# Side-chain swaps in a minibinder against ureidoglycolate lyase

The target is a bacterial ureidoglycolate lyase.

Target sequence: MRIEIKPKPLTREAFKKFGEVIEKEGRESMIINRGSAEKFYEVCNMDANEKGVKSILHIYIGKGREFPLHINMLEKHPYFSQTFVPRSKEPFYCVVALGGREPDLSTLEIFKTNGDQGVHLNRGTWHFPLICIEDKQEFIVLDGVGINLDEKKVIECVEYNMQDKEIFLIKD

Starting binder sequence: SEEEIEELRELLEALRDVREDLQADLAAAEAEPDDPDSRLMAPVLRENIEDLEEHIAEYEAELEEAEREAAQ

Here is the predicted structure of the unmutated complex.
Amino acid sequence: MRIEIKPKPLTREAFKKFGEVIEKEGRESMIINRGSAEKFYEVCNMDANEKGVKSILHIYIGKGREFPLHINMLEKHPYFSQTFVPRSKEPFYCVVALGGREPDLSTLEIFKTNGDQGVHLNRGTWHFPLICIEDKQEFIVLDGVGINLDEKKVIECVEYNMQDKEIFLIKD
Amino acid sequence: SEEEIEELRELLEALRDVREDLQADLAAAEAEPDDPDSRLMAPVLRENIEDLEEHIAEYEAELEEAEREAAQ
């Protein structure tokens, strides 16, 4: 059975069980440096683990996807959080679910950002890989890596195949 | 090798720190049993902790084997 899902607006309230929304809207701010800057406080709490998994910053350049998009898999990062901060005003989509060893598809939600939002995924949140609407959308991405180990020894990513689920994201 | 042993020790230290974080998250979720989000998250956290314990045990066994081989 084919299921087609339109994304809904990304909001902090709707996203709070999956992670945090990186945005200035609705945040407290203060003018600082004698008027030369406006600082918005505490928009996201990063999982800093100074004794364990090291936080690493990457730059992603994404390709625009074709729609409707088949949500044919989900992945999770069991041992670190992952953060996507766009470097442009273009919106993107975020597909997320809760679950342990397998995603709980009854919790599957699809969000569209508004051009001024990034996303922070809590450790272990099931998600679809980065979904760009336009070609060459750039992101600053923060995630973790195990200290002094190759990727094969650290379980950085767990995948769930859902090719047989006919779930499609409809471009909004 | 001594490099392999050091890498395994560092990995295990990191995974044990993650275990502490997950255990704290689970305790927080269990402290709010009437919250719908906490009810959804508690079983997820338990499964993730179980999987992590299995991985820790696997790496502990690898470390013991590597230490045994280095002693020969």

All structures and binding effects described here are computed predictions, and none has been measured.

## Positions along both helices

Step 1 makes two swaps in the starting binder, which serves as the reference: leucine 11 to isoleucine and glutamate 47 to aspartate. The predicted effect is weaker binding. In the reference, Leu11 rests against the target's Leu149 and Val154, while Glu47 lies on target Gly100 and hydrogen-bonds to the backbone of Arg101. The variant cannot be placed reliably. A shorter aspartate might not reach that backbone, but the pair does not isolate either swap.

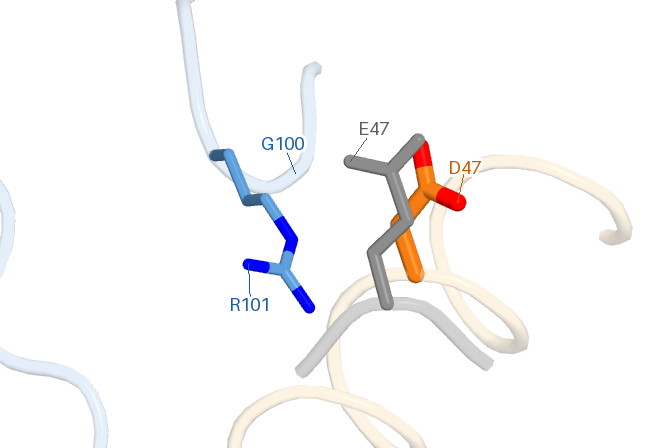
Glutamate 47 to aspartate near target Gly100 and Arg101, with the old side chain gray, the new one orange and target residues blue. In every panel, a dashed line is a polar contact in that particular model; the text counts only contacts that most of the models share.

Step 2 changes the binder's aspartate 37 to arginine. Predicted affinity is lower than the reference's. Asp37 grazes the target's Lys16 and Lys17, and the arginine variant has no dependable modelled position. A long, positive side chain probably sits badly beside these lysines.

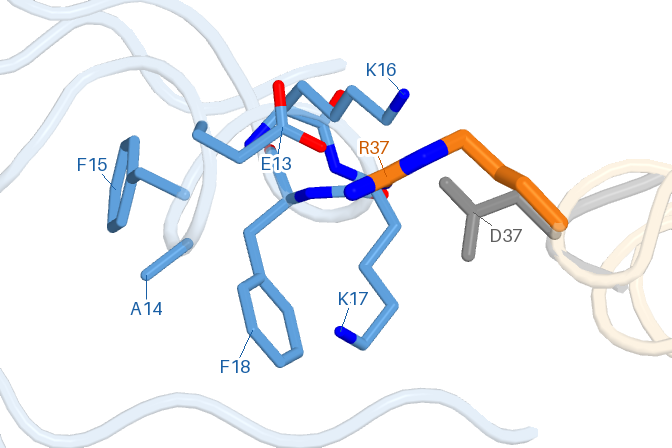
Aspartate 37 to arginine, laid onto the earlier design's pose, near target Lys16 and Lys17.

Step 3, isoleucine 5 to valine, is predicted to be affinity-neutral. The binder's Ile5 has no lasting contact with the target, so trimming it may matter little. The variant's placement is uncertain, however, and the reference stays.

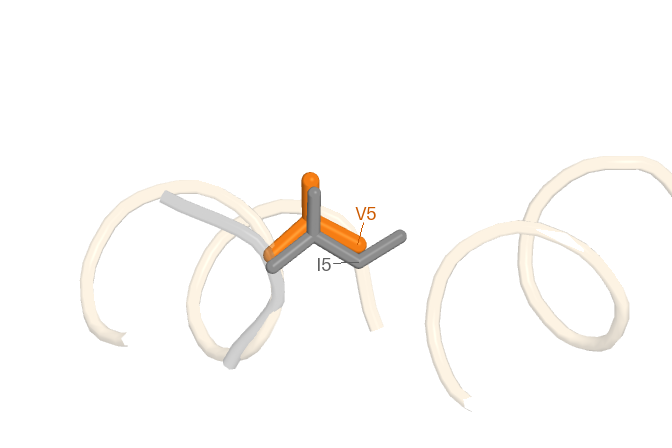
Isoleucine 5 to valine, with no target residue close enough to draw.

## Helix 1 near the target's Leu149

Step 4 combines glutamate 7 to serine with glutamate 10 to methionine. Binding is predicted to get neither stronger nor weaker. The binder's Glu7 leans on target Leu149, which serine only brushes. At position 10, a faint contact with target Ile147 gives way to an equally faint one with Gly52. Both positions seem peripheral, and neither swap is kept.

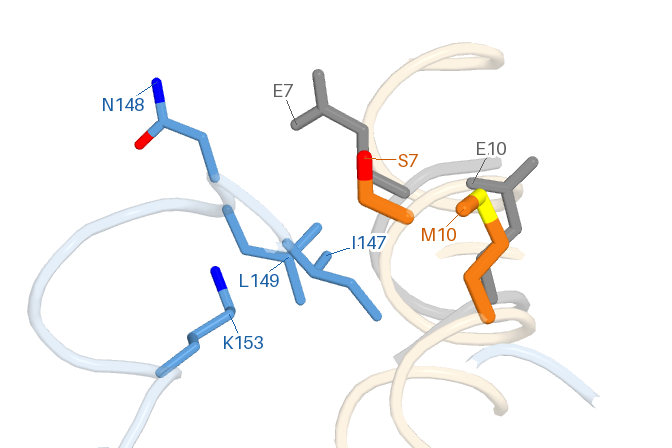
Glutamate 7 to serine and glutamate 10 to methionine, near target Ile147 and Leu149.

Step 5 changes glutamate 10 to aspartate and leucine 11 to aspartate. This variant's predicted affinity falls below the reference's, and its placement is unreliable. The binder's Glu10 hardly reaches the target, whereas Leu11 covers target Leu149 and Val154. Putting a charge against those nonpolar side chains is the more plausible cause, since a carboxylate is costly to strip of water.

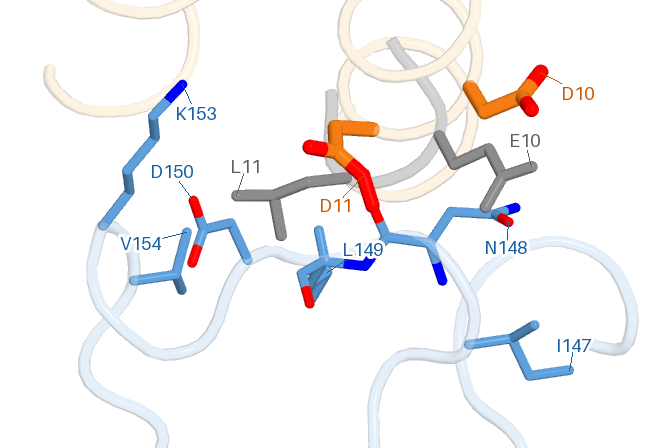
Leucine 11 to aspartate and glutamate 10 to aspartate, near target Leu149, Asp150 and Val154.

## The central face of the binder

Step 6 pairs leucine 22 to valine with aspartate 51 to leucine, a change predicted to reduce affinity. The binder's Leu22 only skims target Arg123, but Asp51 lies against target Arg101 and forms a salt bridge with it. No trustworthy complex emerges for the variant. Leucine cannot pair with a charge, which may explain the loss, though the valine could contribute.

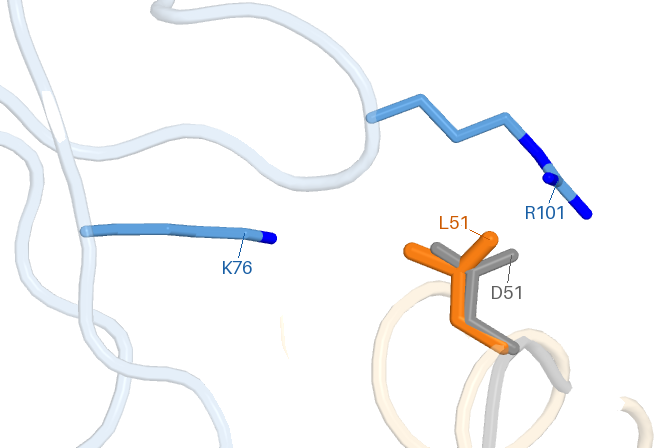
Aspartate 51 to leucine, near target Lys76 and Arg101.

Step 7 introduces valine 18 to methionine and leucine 52 to tyrosine. Binding is expected to weaken. Both original binder residues touch the target's Tyr79, and Val18 also meets target Arg123. The variant's position is unresolved, but two larger side chains may crowd the same ring. The starting design remains the reference.

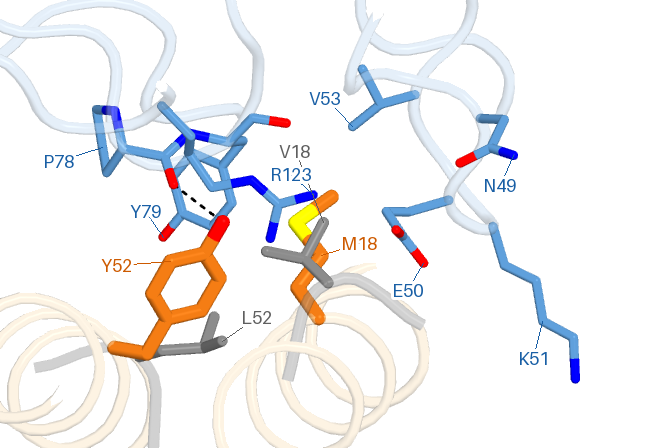
Valine 18 to methionine and leucine 52 to tyrosine, near target Pro78, Tyr79 and Arg123.

Step 8 changes methionine 41 to leucine. Modelled affinity is higher than the reference's. Either side chain sits against the target's Leu98. Elsewhere, the binder's Glu7 leaves target Leu149 and approaches the like-charged Asp150, so the contacts do not explain the gain. Leucine is less flexible than methionine and may lose less freedom on binding. This variant becomes the reference.

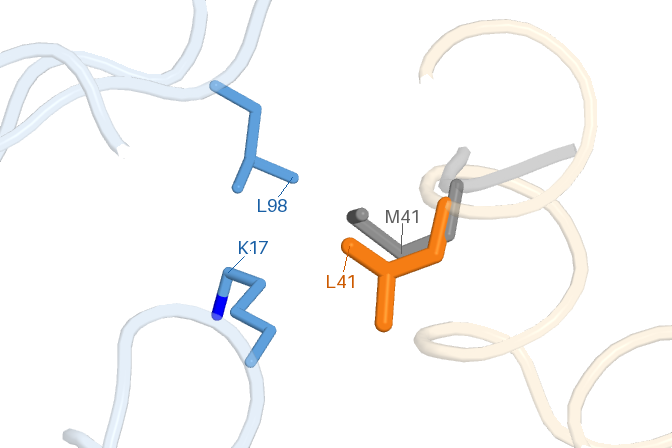
Methionine 41 to leucine, near target Lys17 and Leu98.

Step 9 makes the swaps alanine 14 to methionine and valine 44 to alanine. Together they are predicted to enhance affinity greatly. In the reference, Ala14 makes no persistent contact, whereas methionine reaches the target's Gly52, Val53 and Ile147. Ala44 keeps valine's contact with target Gly99. The binder's Glu47 trades a salt bridge with target Arg101 for a hydrogen bond to its backbone, and Glu7 is no longer close to target Asp150.

Methionine plausibly covers unused nonpolar surface, while alanine favors a helix and may fit more closely against glycine. The credit cannot be divided, and both swaps enter the reference.

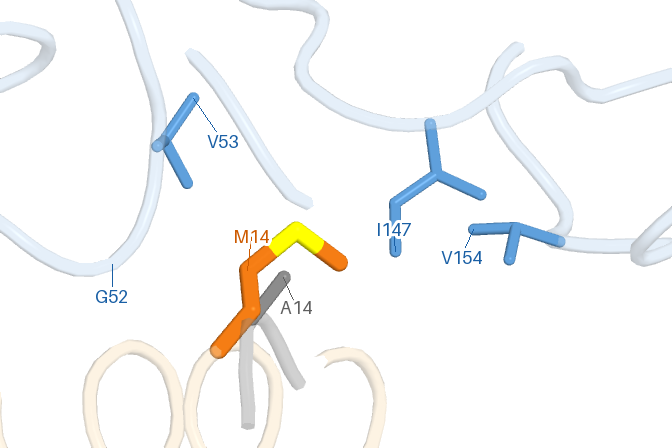
Alanine 14 to methionine, near target Gly52, Val53, Ile147 and Val154.

Step 10 changes aspartate 51 to glutamate, leaving predicted binding strength about the same. The longer acid still touches the target's Arg101, but its salt bridge moves to target Lys76, and the binder's Glu54 pairs with Arg101 instead. Binder Val18 and Leu41 gain contacts with target Arg123 and Lys17 respectively, while Glu47 no longer rests on Arg101. This basic patch seems to accept either acid. Asp51 stays.

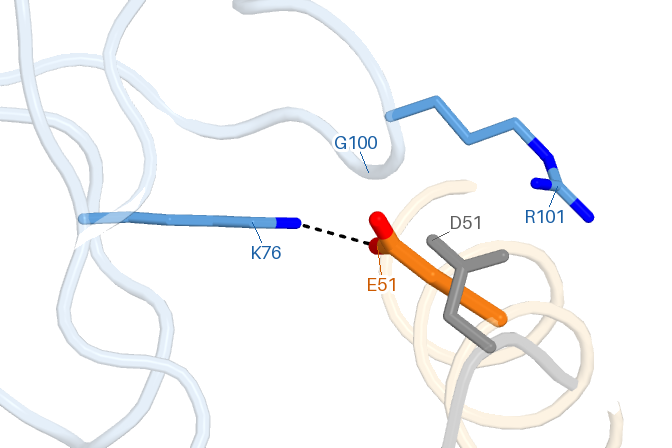
Aspartate 51 to glutamate, near target Lys76, Gly100 and Arg101.

## The two ends of the helix 2 contact

Step 11 combines aspartate 37 to phenylalanine with leucine 40 to glutamine. Predicted affinity is far below the reference's. The binder's Asp37 now has a salt bridge with target Lys17, which phenylalanine can touch but cannot pair with. Leu40 meets target Leu98 and Thr107, while glutamine retains only Leu98. The binder also settles differently, and its Leu41 comes away from Leu98. Added bulk, lost charge and a polar group on a nonpolar patch could each contribute.

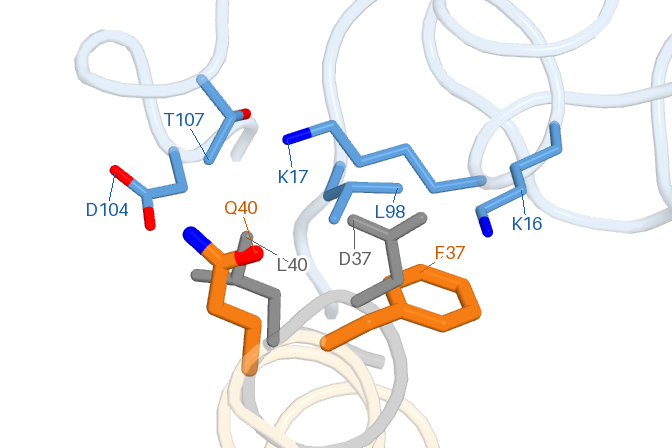
Leucine 40 to glutamine and aspartate 37 to phenylalanine, near target Lys17, Leu98 and Thr107.

Step 12, aspartate 37 to tyrosine alone, is predicted to reduce affinity sharply. The swap removes the acid facing target Lys17, and the variant finds no convincing placement. Arginine, phenylalanine and tyrosine are all larger than aspartate and lack its negative charge, so this site appears to prefer a small acid.

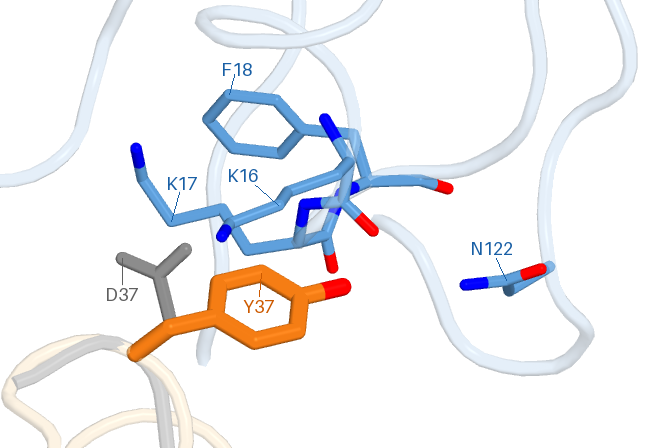
Aspartate 37 to tyrosine, laid onto the earlier design's pose, near target Lys16, Lys17 and Phe18.

Step 13 changes histidine 55 to arginine. Binding is expected to stay about the same. Arginine preserves histidine's contact with the target's Ile155 but gives up its hydrogen bond to target Tyr79. The binder's Asp25 gains a salt bridge with target Arg123, and Asp37 loses its bridge with target Lys17. These changes may offset one another, and His55 is retained.

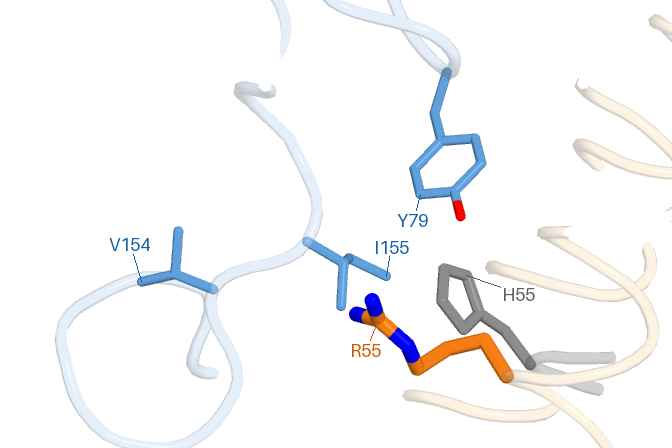
Histidine 55 to arginine, near target Tyr79, Val154 and Ile155.

## Helix 1 and the basic patch opposite helix 2

Step 14 pairs glutamate 7 to lysine with leucine 11 to isoleucine. The variant's predicted affinity exceeds the reference's. Binder position 7 goes from no stable contact to a light touch on target Leu149, and position 11 moves from target Ile147 to Leu149 and Asp150. Binder Leu15 gains target Ile155, and Asp25 and Glu58 form salt bridges with target Arg123 and Lys153 respectively. The bridges from binder Asp21 to Arg123 and Asp37 to target Lys17 disappear, as does Leu40's contact with target Thr107.

Lysine may suit the neighborhood of the acidic Asp150 better than glutamate, though neither swap is isolated. Isoleucine 11 also appeared in step 1, so that predicted loss may owe more to Asp47 or to the different background. Both swaps join the reference.

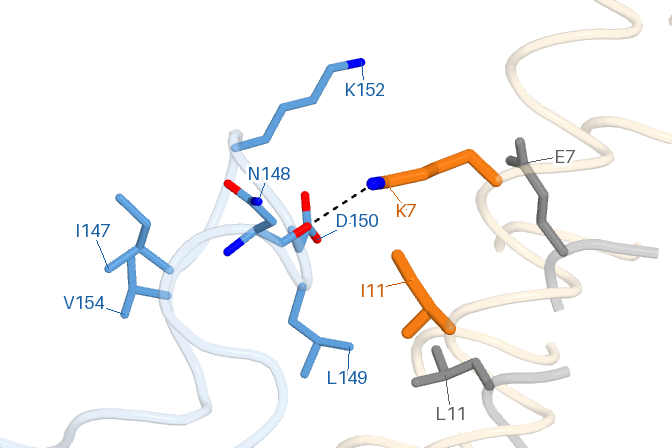
Leucine 11 to isoleucine and glutamate 7 to lysine, near target Ile147, Leu149 and Asp150.

Step 15, glutamate 10 to aspartate, is computed to be affinity-neutral. Neither acid holds a contact with the target, although the binder's Asp21 now touches target Glu50. This tolerance supports the idea that Asp11 caused the trouble in step 5. The reference is unchanged.

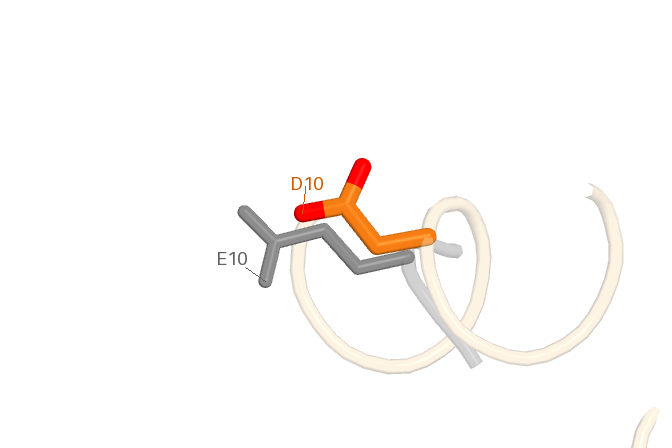
Glutamate 10 to aspartate, with no target residue close enough to draw.

Step 16 changes leucine 15 to methionine. The predicted result is weaker binding. Leucine spans the target's Tyr79 and Ile155, but methionine keeps only Tyr79, and the binder moves. Its Ile11, Met14 and Val18 pick up contacts, yet His55 leaves Ile155 and the salt bridges from Asp25 and Glu58 break. Leucine's branched shape may help seat both helices, and it stays.

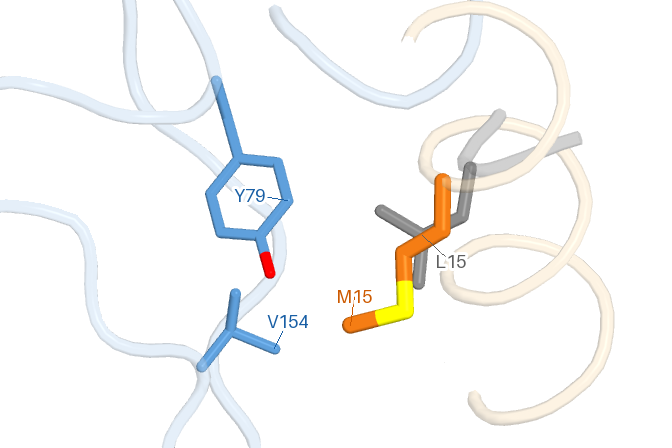
Leucine 15 to methionine, with the old binder laid onto the new pose, near target Tyr79 and Val154.

Step 17 changes aspartate 51 to glutamine. Predicted affinity drops far below the reference's. Glutamine still touches target Arg101 and hydrogen-bonds to target Lys76, but forms no salt bridge. New links from binder Glu54 to Arg101, His55 to target Tyr79 and Asp21 to target Arg123 apparently fail to compensate. Since the similarly sized glutamate was tolerated, charge is probably what matters here. The swap is not kept.

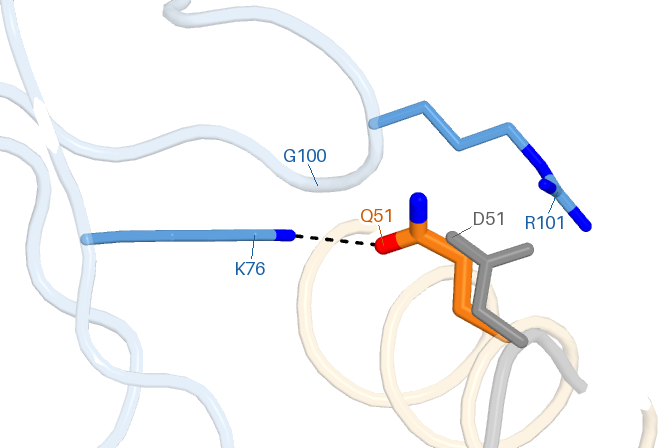
Aspartate 51 to glutamine, near target Lys76, Gly100 and Arg101.

## The whole interface

The best design is the reference from step 14, carrying Lys7, Ile11, Met14, Leu41 and Ala44. It is predicted to bind far more strongly than the starting design, with a confidently modelled interface.

Final binder sequence: SEEEIEKLREILEMLRDVREDLQADLAAAEAEPDDPDSRLLAPALRENIEDLEEHIAEYEAELEEAEREAAQ

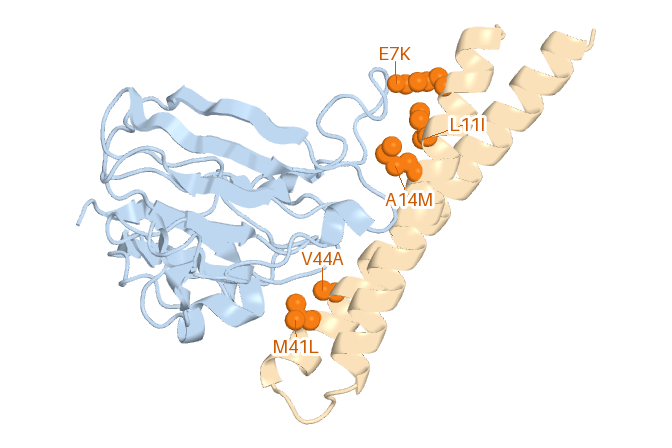
The final complex, with the target pale blue, the binder pale orange and side chains that differ from the start shown as orange spheres.

On helix 1, the predictions favor nonpolar side chains: Ile11 and Met14 against target Leu149, Leu15 across target Tyr79 and Ile155, and Val18 beside Tyr79. On helix 2, they favor leucines at 40 and 41 near target Leu98, Leu52 on Tyr79, and a small Ala44 against target Gly99. Several of these preferences rest on paired swaps.

The target's basic patch calls for acids, most clearly aspartate or glutamate at binder position 51. Binder Glu47 and Glu50 also engage target Arg101, while Asn48 hydrogen-bonds to target Lys76. Further out, binder Asp25 and Glu58 pair with target Arg123 and Lys153. Binder positions 5, 10 and 55 tolerate the swaps tried.

The predictions argue against a neutral residue at binder position 51, methionine at 15 and large side chains at 37, where size may matter more than the salt bridge that comes and goes. Less certainly, they discourage a charge at 11, a shorter acid at 47, a polar residue at 40 and extra bulk at 18 and 52 together.